User: The target is the CRISPR type III-B/RAMP module-associated protein Cmr5, from Bacteria.
Target: MSRSLDQEASAFAWGRVQQQNGGNPGDEYVSIAKAAPSMIMSNGLMQTLAFYQAKGKPIRADITTWLGHRMGKELPAGNGKGADQNVAMGKGEDFRIVMSFLQNASSEQYMRATEEALTVLKWIRHFAAALKKGG
Starting binder, an 88-residue minibinder: MSEEEAKKEKLEKLEKVRKKLAKNPEKSYKEFEKVAIEFLRKYGELDGIEKQVRKEMKKVRKSGLGSRAGQQAIDNIYLKIKWFVTMD

A model of the two together, with the target as the first chain:
């Protein structure tokens, strides 16, 4: 039996948070992880991703890499292979491909992408707070 | 019926109403607001979410029923409610 979506999201989030400052995420990352869900629900997914990209915040890559993983399996064949390949490449290409996907997404696809982002952010927020240590 | 099952049933109703917007925006916006407020009153207010819902519904009316901006506001309200329900 495969893992549930929640189990997959938690495993992914754990790995991403562990990459932050050797597994000791700083105050800024924790603060952003706490704020990101509200920003998405207020301003929308695309605007939130663009904002974090412009500010160079690592949470943007956490979100877009996860979306590439999730949407690549669920996208139409023409889009799914490209999304998988770009998620595997990382490093900014995931941002461009996720933004292009969102620009052309149906209302249902956009809502699904938003829900996937919120799911992984639940775990990123929890793990970032739990692993943060005082200076 | 358990409280968890009742919450899930109400969320499913809210989602169904949200999806009706394309067919009858005027009726669906009013129904959506009613169901959302009833949900929040029954299951408790979460840091002024009811006030935020009424403010967003006012924006929906100002933007024009059936507009893209109005639909986005409805989607945001639905997501806020779903987020709080699934955080338990």
């Amino acid at each position: 039996m495969s893992r549930s979506l929640d189990q997959e999201a938690s495993a992914f989030a754990w790995g991403r948070v562990q990459q932050q400052n050797g597994g000791n995420p700083g105050d800024e990352y924790v603060s952003i992880a706490k704020a990101a869900p509200s920003m998405i629900m207020s301003n929308g997914l695309m605007q939130t991703l663009a904002f974090y990209q412009a500010k160079g915040k690592p949470i943007r890559a956490d979100i877009t890499t996860w979306l590439g993983h999730r949407m690549g399996k669920e996208l139409p064949a023409g889009n799914g292979k490209g999304a998988d390949q770009n998620v595997a490449m990382g490093k900014g290409e995931d941002f461009r491909i996720v933004m292009s996907f969102l620009q052309n997404a149906s209302s249902e696809q956009y809502m699904r992408a938003t829900e996937e982002a919120l799911t992984v952010l639940k775990w990123i927020r929890h793990f970032a707070a739990a692993l943060k240590k005082g200076g | 019926m358990s409280e968890e099952e009742a919450k899930k049933e109400k969320l499913e109703k809210l989602e169904k109403v949200r999806k009706k917007l394309a067919k009858n925006p005027e009726k669906s916006y009013k129904e959506f607001e009613k169901v959302a407020i009833e949900f929040l009153r029954k299951y408790g207010e979460l840091d002024g979410i009811e006030k935020q819902v009424r403010k967003e519904m006012k924006k929906v009316r100002k933007s024009g029923l059936g507009s893209r901006a109005g639909q986005q506001a409805i989607d945001n309200i639905y997501l806020k409610i779903k987020w709080f329900v699934t955080m338990d």
The structures here are computed models, and whether each change helps or hurts binding is also a computed prediction that no experiment has confirmed. The first mutant is Y78->M/K80->M, both on the binder's helix 4. How does it compare with the starting design?

Reply: It underperforms the starting design in silico, so the starting design remains the incumbent. Neither one has a confidently modelled placement on the target, so there are no reliable contacts to explain the result.

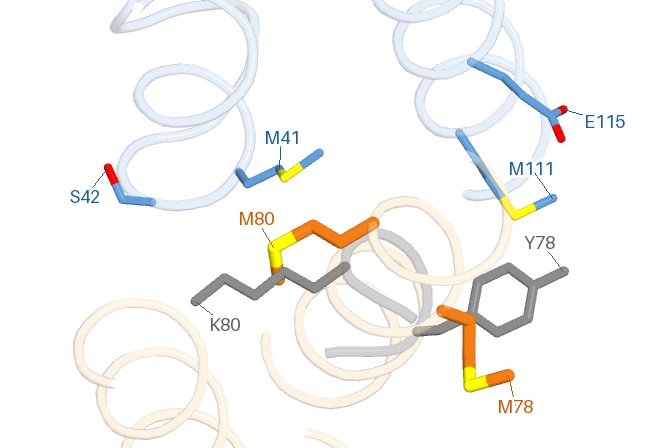
Y78->M/K80->M in close-up, with the old side chains gray, the new ones orange and the target's M41, S42, M111 and E115 blue. Each close-up shows one of several predicted models, with close polar atoms joined by dashes; the text follows the consensus of the predictions, so the two can differ.

User: What about D75->S/K80->Q, again on helix 4 of the starting design?

Reply: This mutant is also expected to be a weaker binder, and the incumbent stays. D75 loses its negative charge and K80 its positive one, but with no trustworthy placement before or after, the contacts cannot say which loss matters.

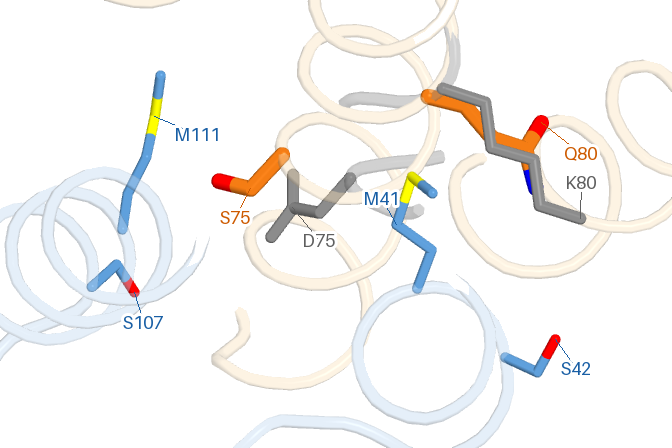
D75->S/K80->Q in close-up, with the target's M41, S42, S107 and M111.

User: Next is R68->K/K80->G, still on helix 4. One substitution keeps the charge, and the other removes a whole side chain.

Reply: The pair is predicted to strengthen binding, and it becomes the new incumbent. The model now places the binder with confidence. K68 makes no lasting contact with the target, while G80 lies lightly against the target's M41. A plausible reading is that losing the long lysine side chain lets helix 4 sit close to M41, though the two substitutions were not separated.

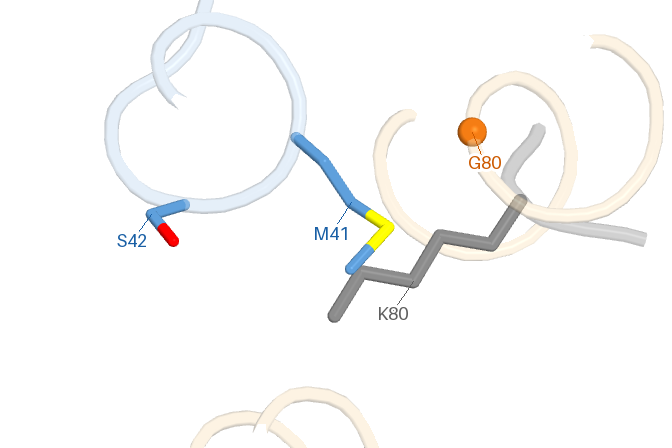
K80->G in close-up, with the target's M41 and S42.

User: On that incumbent, take Q52->Y on helix 3 with D75->L on helix 4.

Reply: The mutant is expected to hurt binding badly, and it is not carried forward. In the incumbent, Q52 hydrogen-bonds to the target's S38, including its backbone, and to S42, and it also rests on M41. D75 lies against M111. With both replaced, the confident placement disappears. Leucine cannot hydrogen-bond through its side chain and tyrosine is much bulkier than glutamine, so either change could be to blame.

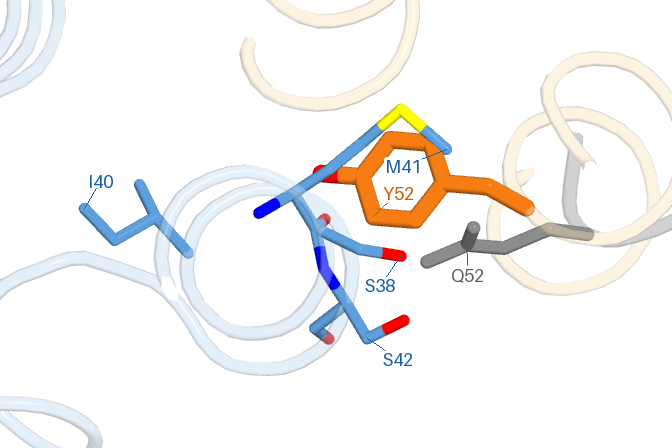
Q52->Y laid onto the earlier design's pose, with the target's S38, I40, M41 and S42.

User: And I77->Q/L79->K, which puts two polar side chains on helix 4?

Reply: It falls far behind the incumbent in silico, so the incumbent stands. L79 had been packed against the target's M111, T114 and E115, and I77 had only grazed M41. The mutant has no dependable placement. Lysine's charge is probably a poor match for the greasy side chain of M111, but the loss belongs to the pair.

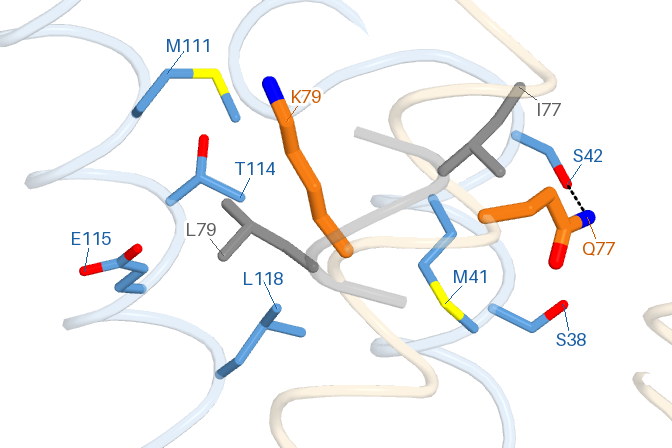
I77->Q/L79->K in close-up, with the target's S38, M41, S42, M111, T114, E115 and L118.

User: Then the opposite direction: Q52->L/N76->M/G80->I, all more hydrophobic.

Reply: Binding is predicted to weaken greatly, and the incumbent is unchanged. Q52 gives up its hydrogen bonds to S38 and S42, N76 had packed on M41, and G80 had lain lightly beside that same methionine. None of these contacts survives with confidence. Added grease may not make up for lost polarity at 52 or added bulk at 80, but three simultaneous changes cannot be told apart.

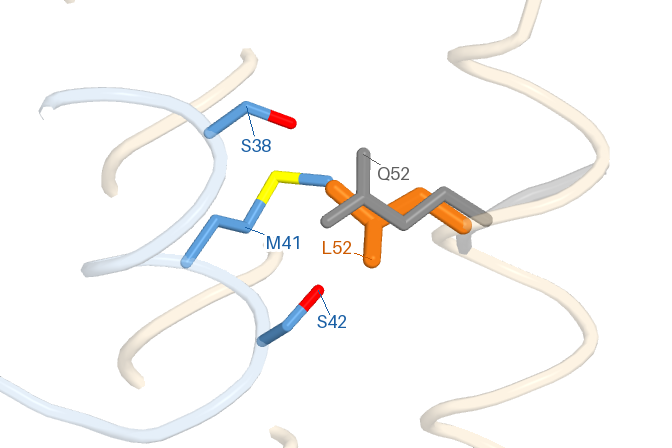
Q52->L laid onto the earlier design's pose, with the target's S38, M41 and S42.

User: What does K68->L/F84->L do on helix 4?

Reply: This mutant is expected to be a much weaker binder, and the incumbent is kept. K68 had no steady contact to lose. F84 only skimmed the target's S38 and M41, yet the confident placement is gone. Leucine lacks phenylalanine's flat aromatic ring, which may matter here, although such light contacts do not explain so large a drop.

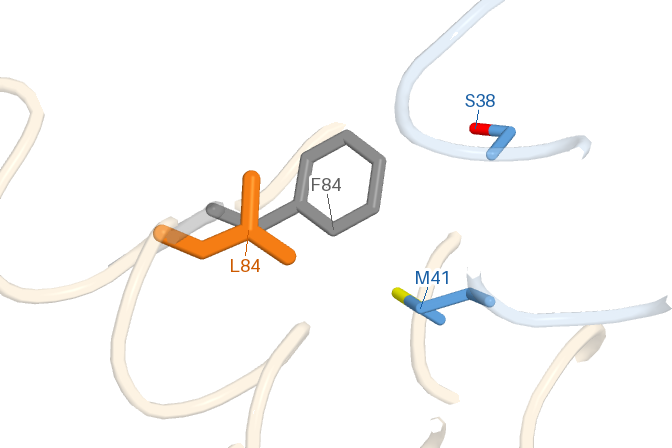
F84->L in close-up, with the target's S38 and M41.

User: Now helix 3: I49->L/E56->L. One substitution reshapes a hydrophobic side chain, and the other swaps a charge for grease.

Reply: The mutant far outperforms the incumbent in silico and replaces it. L49 now packs on the target's M41, where I49 had no stable contact. L56 packs on M41 as well as S42, where E56 had reached only S42. F84 also gains packing on P37. Hydrophobic side chains suit a methionine, which probably helps, though the shares of 49 and 56 are unknown.

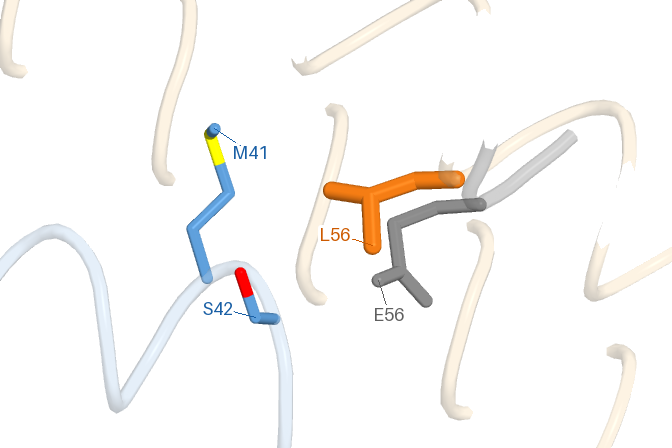
E56->L in close-up, with the target's M41 and S42.

User: On the new incumbent, what about Q52->E on helix 3 with M87->L near the end of helix 4?

Reply: It is predicted to weaken binding severely, so it is dropped. E52 keeps both the packing on M41 and the hydrogen bond to S42. L87 packs on the target's K122, where M87 had merely brushed H126, and F84 loses its packing on S38. These modest shifts do not account for the size of the loss.

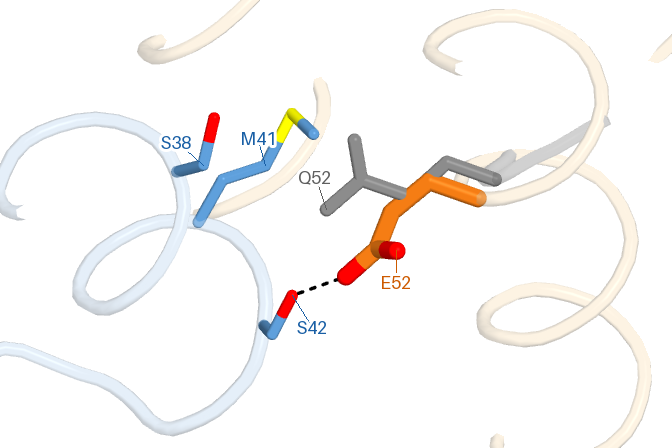
Q52->E in close-up, with the target's S38, M41 and S42.

User: Next, D47->P in a loop, together with Q72->R and G80->I on helix 4.

Reply: The mutant trails the incumbent by a wide margin in silico, and the incumbent stays. D47 had no lasting contact, Q72 just touched the target's Y110, and G80 just touched M41. The confident placement is lost. Proline stiffens a backbone and isoleucine adds bulk, so both are suspects, but the trio leaves the cause open.

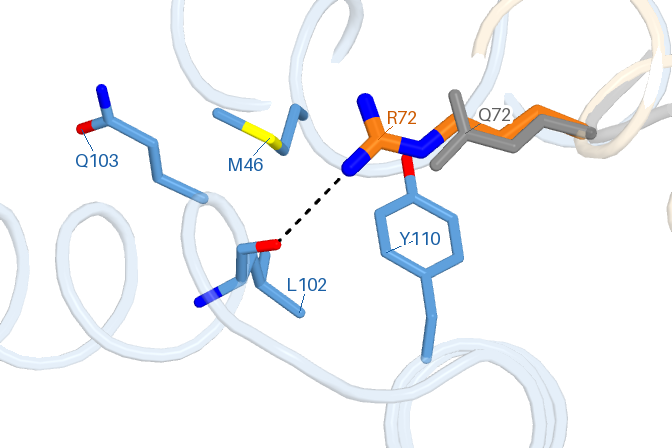
Q72->R in close-up, with the target's M46, L102, Q103 and Y110.

User: D75->E/I77->Y keeps the charge at 75. Is that gentle enough?

Reply: No, the pair is expected to hurt binding strongly, and the incumbent holds. D75 hydrogen-bonds to the target's S107 and packs on M111, while I77 makes slight contact with M41. Neither residue is confidently placed afterwards. Glutamate is longer than aspartate and tyrosine larger than isoleucine, so a tight fit may be disturbed at one site or both.

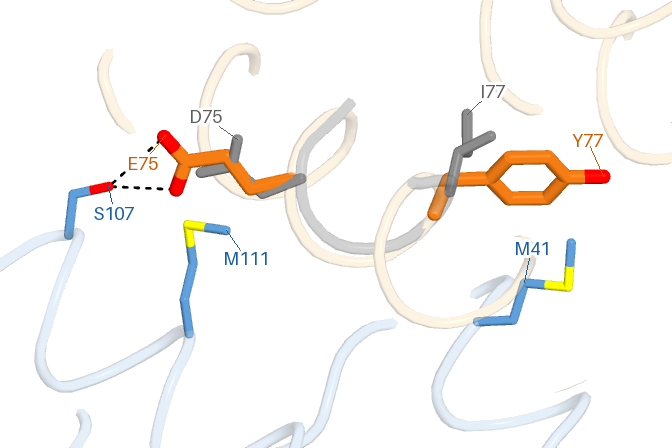
D75->E/I77->Y in close-up, with the target's M41, S107 and M111.

User: Try Q72->R/F84->Y on helix 4 with D88->R at the very end of the chain.

Reply: This one is expected to help, and it becomes the incumbent. R72 packs on the target's Y110 where Q72 only touched it. Y84 loses the packing on P37 but keeps S38 and M41, and its side chain gains a hydrogen bond to the backbone of S38. R88 stays in light contact with H126, as D88 was. Tyrosine's added polarity on an aromatic ring may suit this spot, but the gain belongs to all three substitutions.

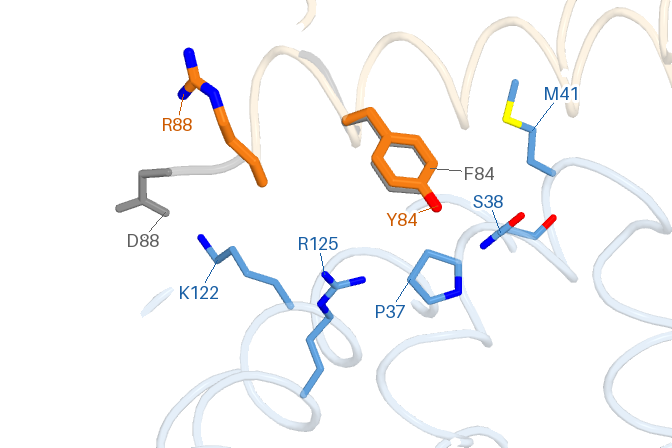
F84->Y/D88->R in close-up, with the target's P37, S38, M41, K122 and R125.

User: From there, D47->P/G80->I/I81->V?

Reply: Predicted binding drops sharply, and the mutant is rejected. G80 and I81 each had slight contact with M41, D47 had none that lasted, and the confident placement vanishes. Added bulk at 80 or a stiffer loop at 47 could be responsible.

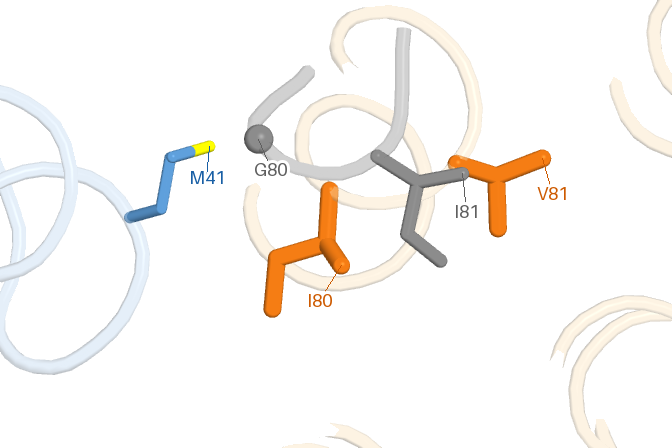
G80->I/I81->V in close-up, with the target's M41.

User: And the same mutant without the proline, G80->I/I81->V?

Reply: It is still expected to be a far weaker binder than the incumbent, which remains. The placement is lost again, so the proline is not needed for the failure. Valine is only slightly smaller than isoleucine, which makes the bulk at 80 the likelier culprit, though this pair does not prove it.

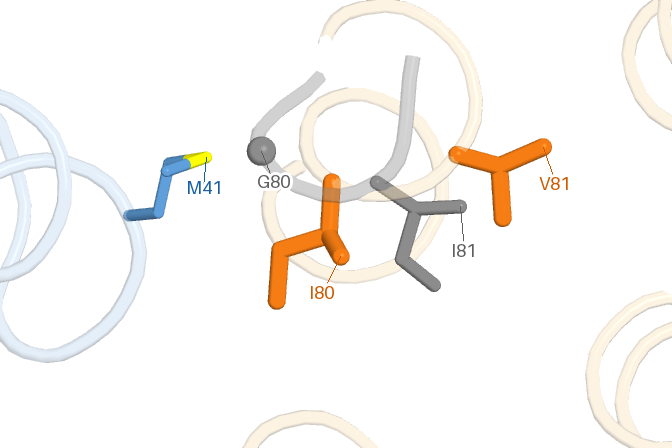
G80->I/I81->V in close-up, with the target's M41.

User: What do K13->E on helix 1 and Q71->E on helix 4 do?

Reply: They leave predicted binding essentially unchanged, and the incumbent is kept. Neither position makes a steady contact with the target before or after, which fits the flat result.

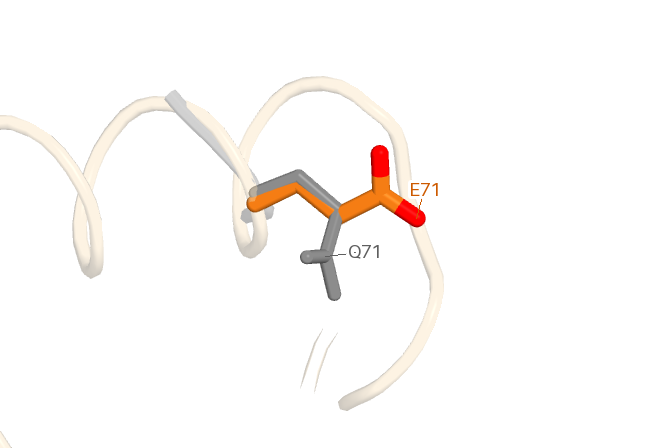
Q71->E in close-up, where no target residue is close enough to be drawn.

User: Q52->T/R72->M shortens one side chain and removes a charge from the other. How does it fare?

Reply: It underperforms the incumbent in silico and is set aside. T52 keeps only a faint touch on S42, losing the hydrogen bonds to S38 and S42 and the packing on M41. M72 still packs on Y110. The shorter side chain at 52 is therefore the likelier cause, without being isolated.

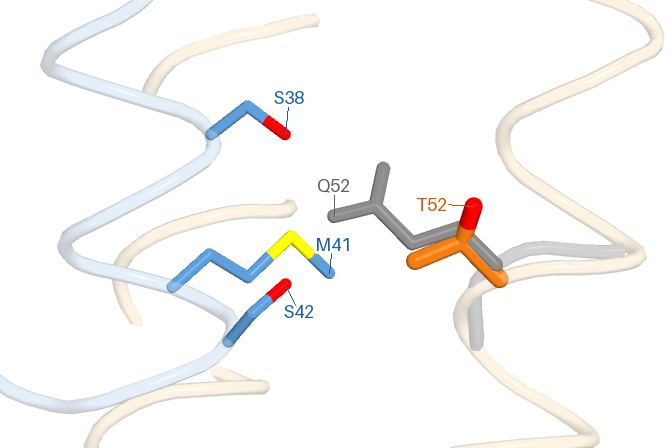
Q52->T in close-up, with the target's S38, M41 and S42.

User: Next, L56->S on helix 3 with M87->W on helix 4.

Reply: The mutant is predicted to bind much more weakly, and the incumbent stands. S56 drops the packing on M41 and only brushes S42. W87 packs on K122 instead of T119. Hydrogen bonds from Q52 to S38 and from Y84 to the backbone of S38 also disappear. Serine is probably too small and polar to replace leucine beside M41, but tryptophan may share the blame.

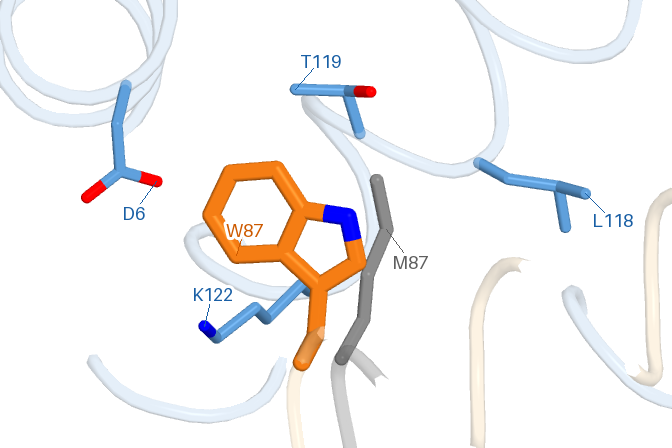
M87->W in close-up, with the target's D6, L118, T119 and K122.

User: And L56->E/R72->Q, which returns both positions to their starting residues?

Reply: It is expected to be a weaker binder, so the incumbent is retained. E56 hydrogen-bonds to S42 and packs on it but loses M41, while Q72 still packs on Y110. The lost hydrophobic contact at 56 is the more visible change, though the pair was not split.

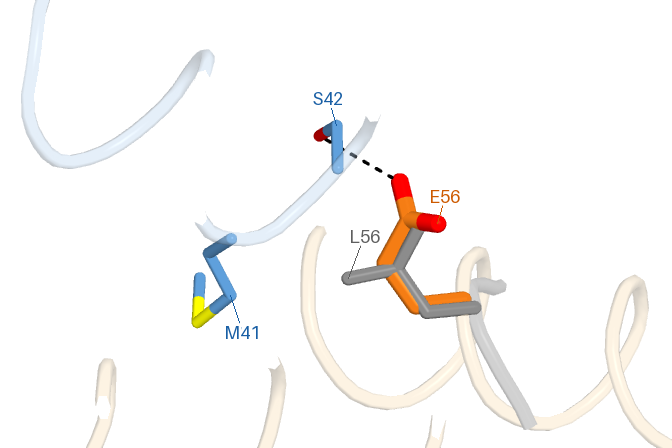
L56->E in close-up, with the target's M41 and S42.

User: Which design is best overall?

Reply: The Q72->R/F84->Y/D88->R mutant, which also carries R68->K, K80->G, I49->L and E56->L. It is predicted to be a far stronger binder than the starting design, and its modelled interface is confident.
Best design: MSEEEAKKEKLEKLEKVRKKLAKNPEKSYKEFEKVAIEFLRKYGELDGLEKQVRKLMKKVRKSGLGSKAGQRAIDNIYLGIKWYVTMR

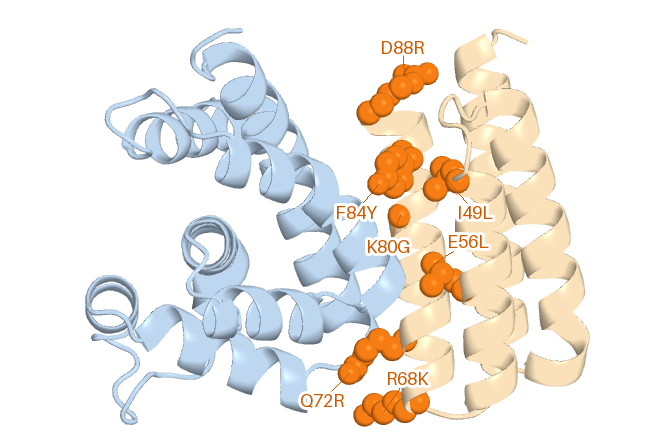
The whole final complex, with the target pale blue, the binder pale orange and the side chains that differ from the start shown as orange spheres.

User: So what does this target want from a binder?

Reply: The predictions favor two binder helices, 3 and 4, gripping a patch centred on the target's M41 and M111. Around M41, they favor leucine at 49 and 56. Serine and glutamate at 56 both appear in weaker mutants. Position 52 favors glutamine, which combines packing on M41 with hydrogen bonds to S38 and S42. Tyrosine, leucine, glutamate and threonine there all came in losing combinations. Position 80 favors glycine, and every mutant with isoleucine there fared far worse, always alongside other changes. Position 84 favors an aromatic residue, with tyrosine in the best design.

Around M111, leucine at 79 and aspartate at 75 look worth keeping, since D75 also hydrogen-bonds to S107. W83, which packs on P37, L118, K122 and R125, and K82, which forms a salt bridge with E115, also support the modelled interface, but neither was varied. At 72, arginine, methionine and glutamine can all pack on Y110, so that contact alone does not single out arginine.

What to avoid, then, is bulk at 80, lost hydrogen bonding at 52, and polar replacements for the leucines at 56 and 79. Most of these lessons rest on substitutions made together, so they are leads to test one at a time.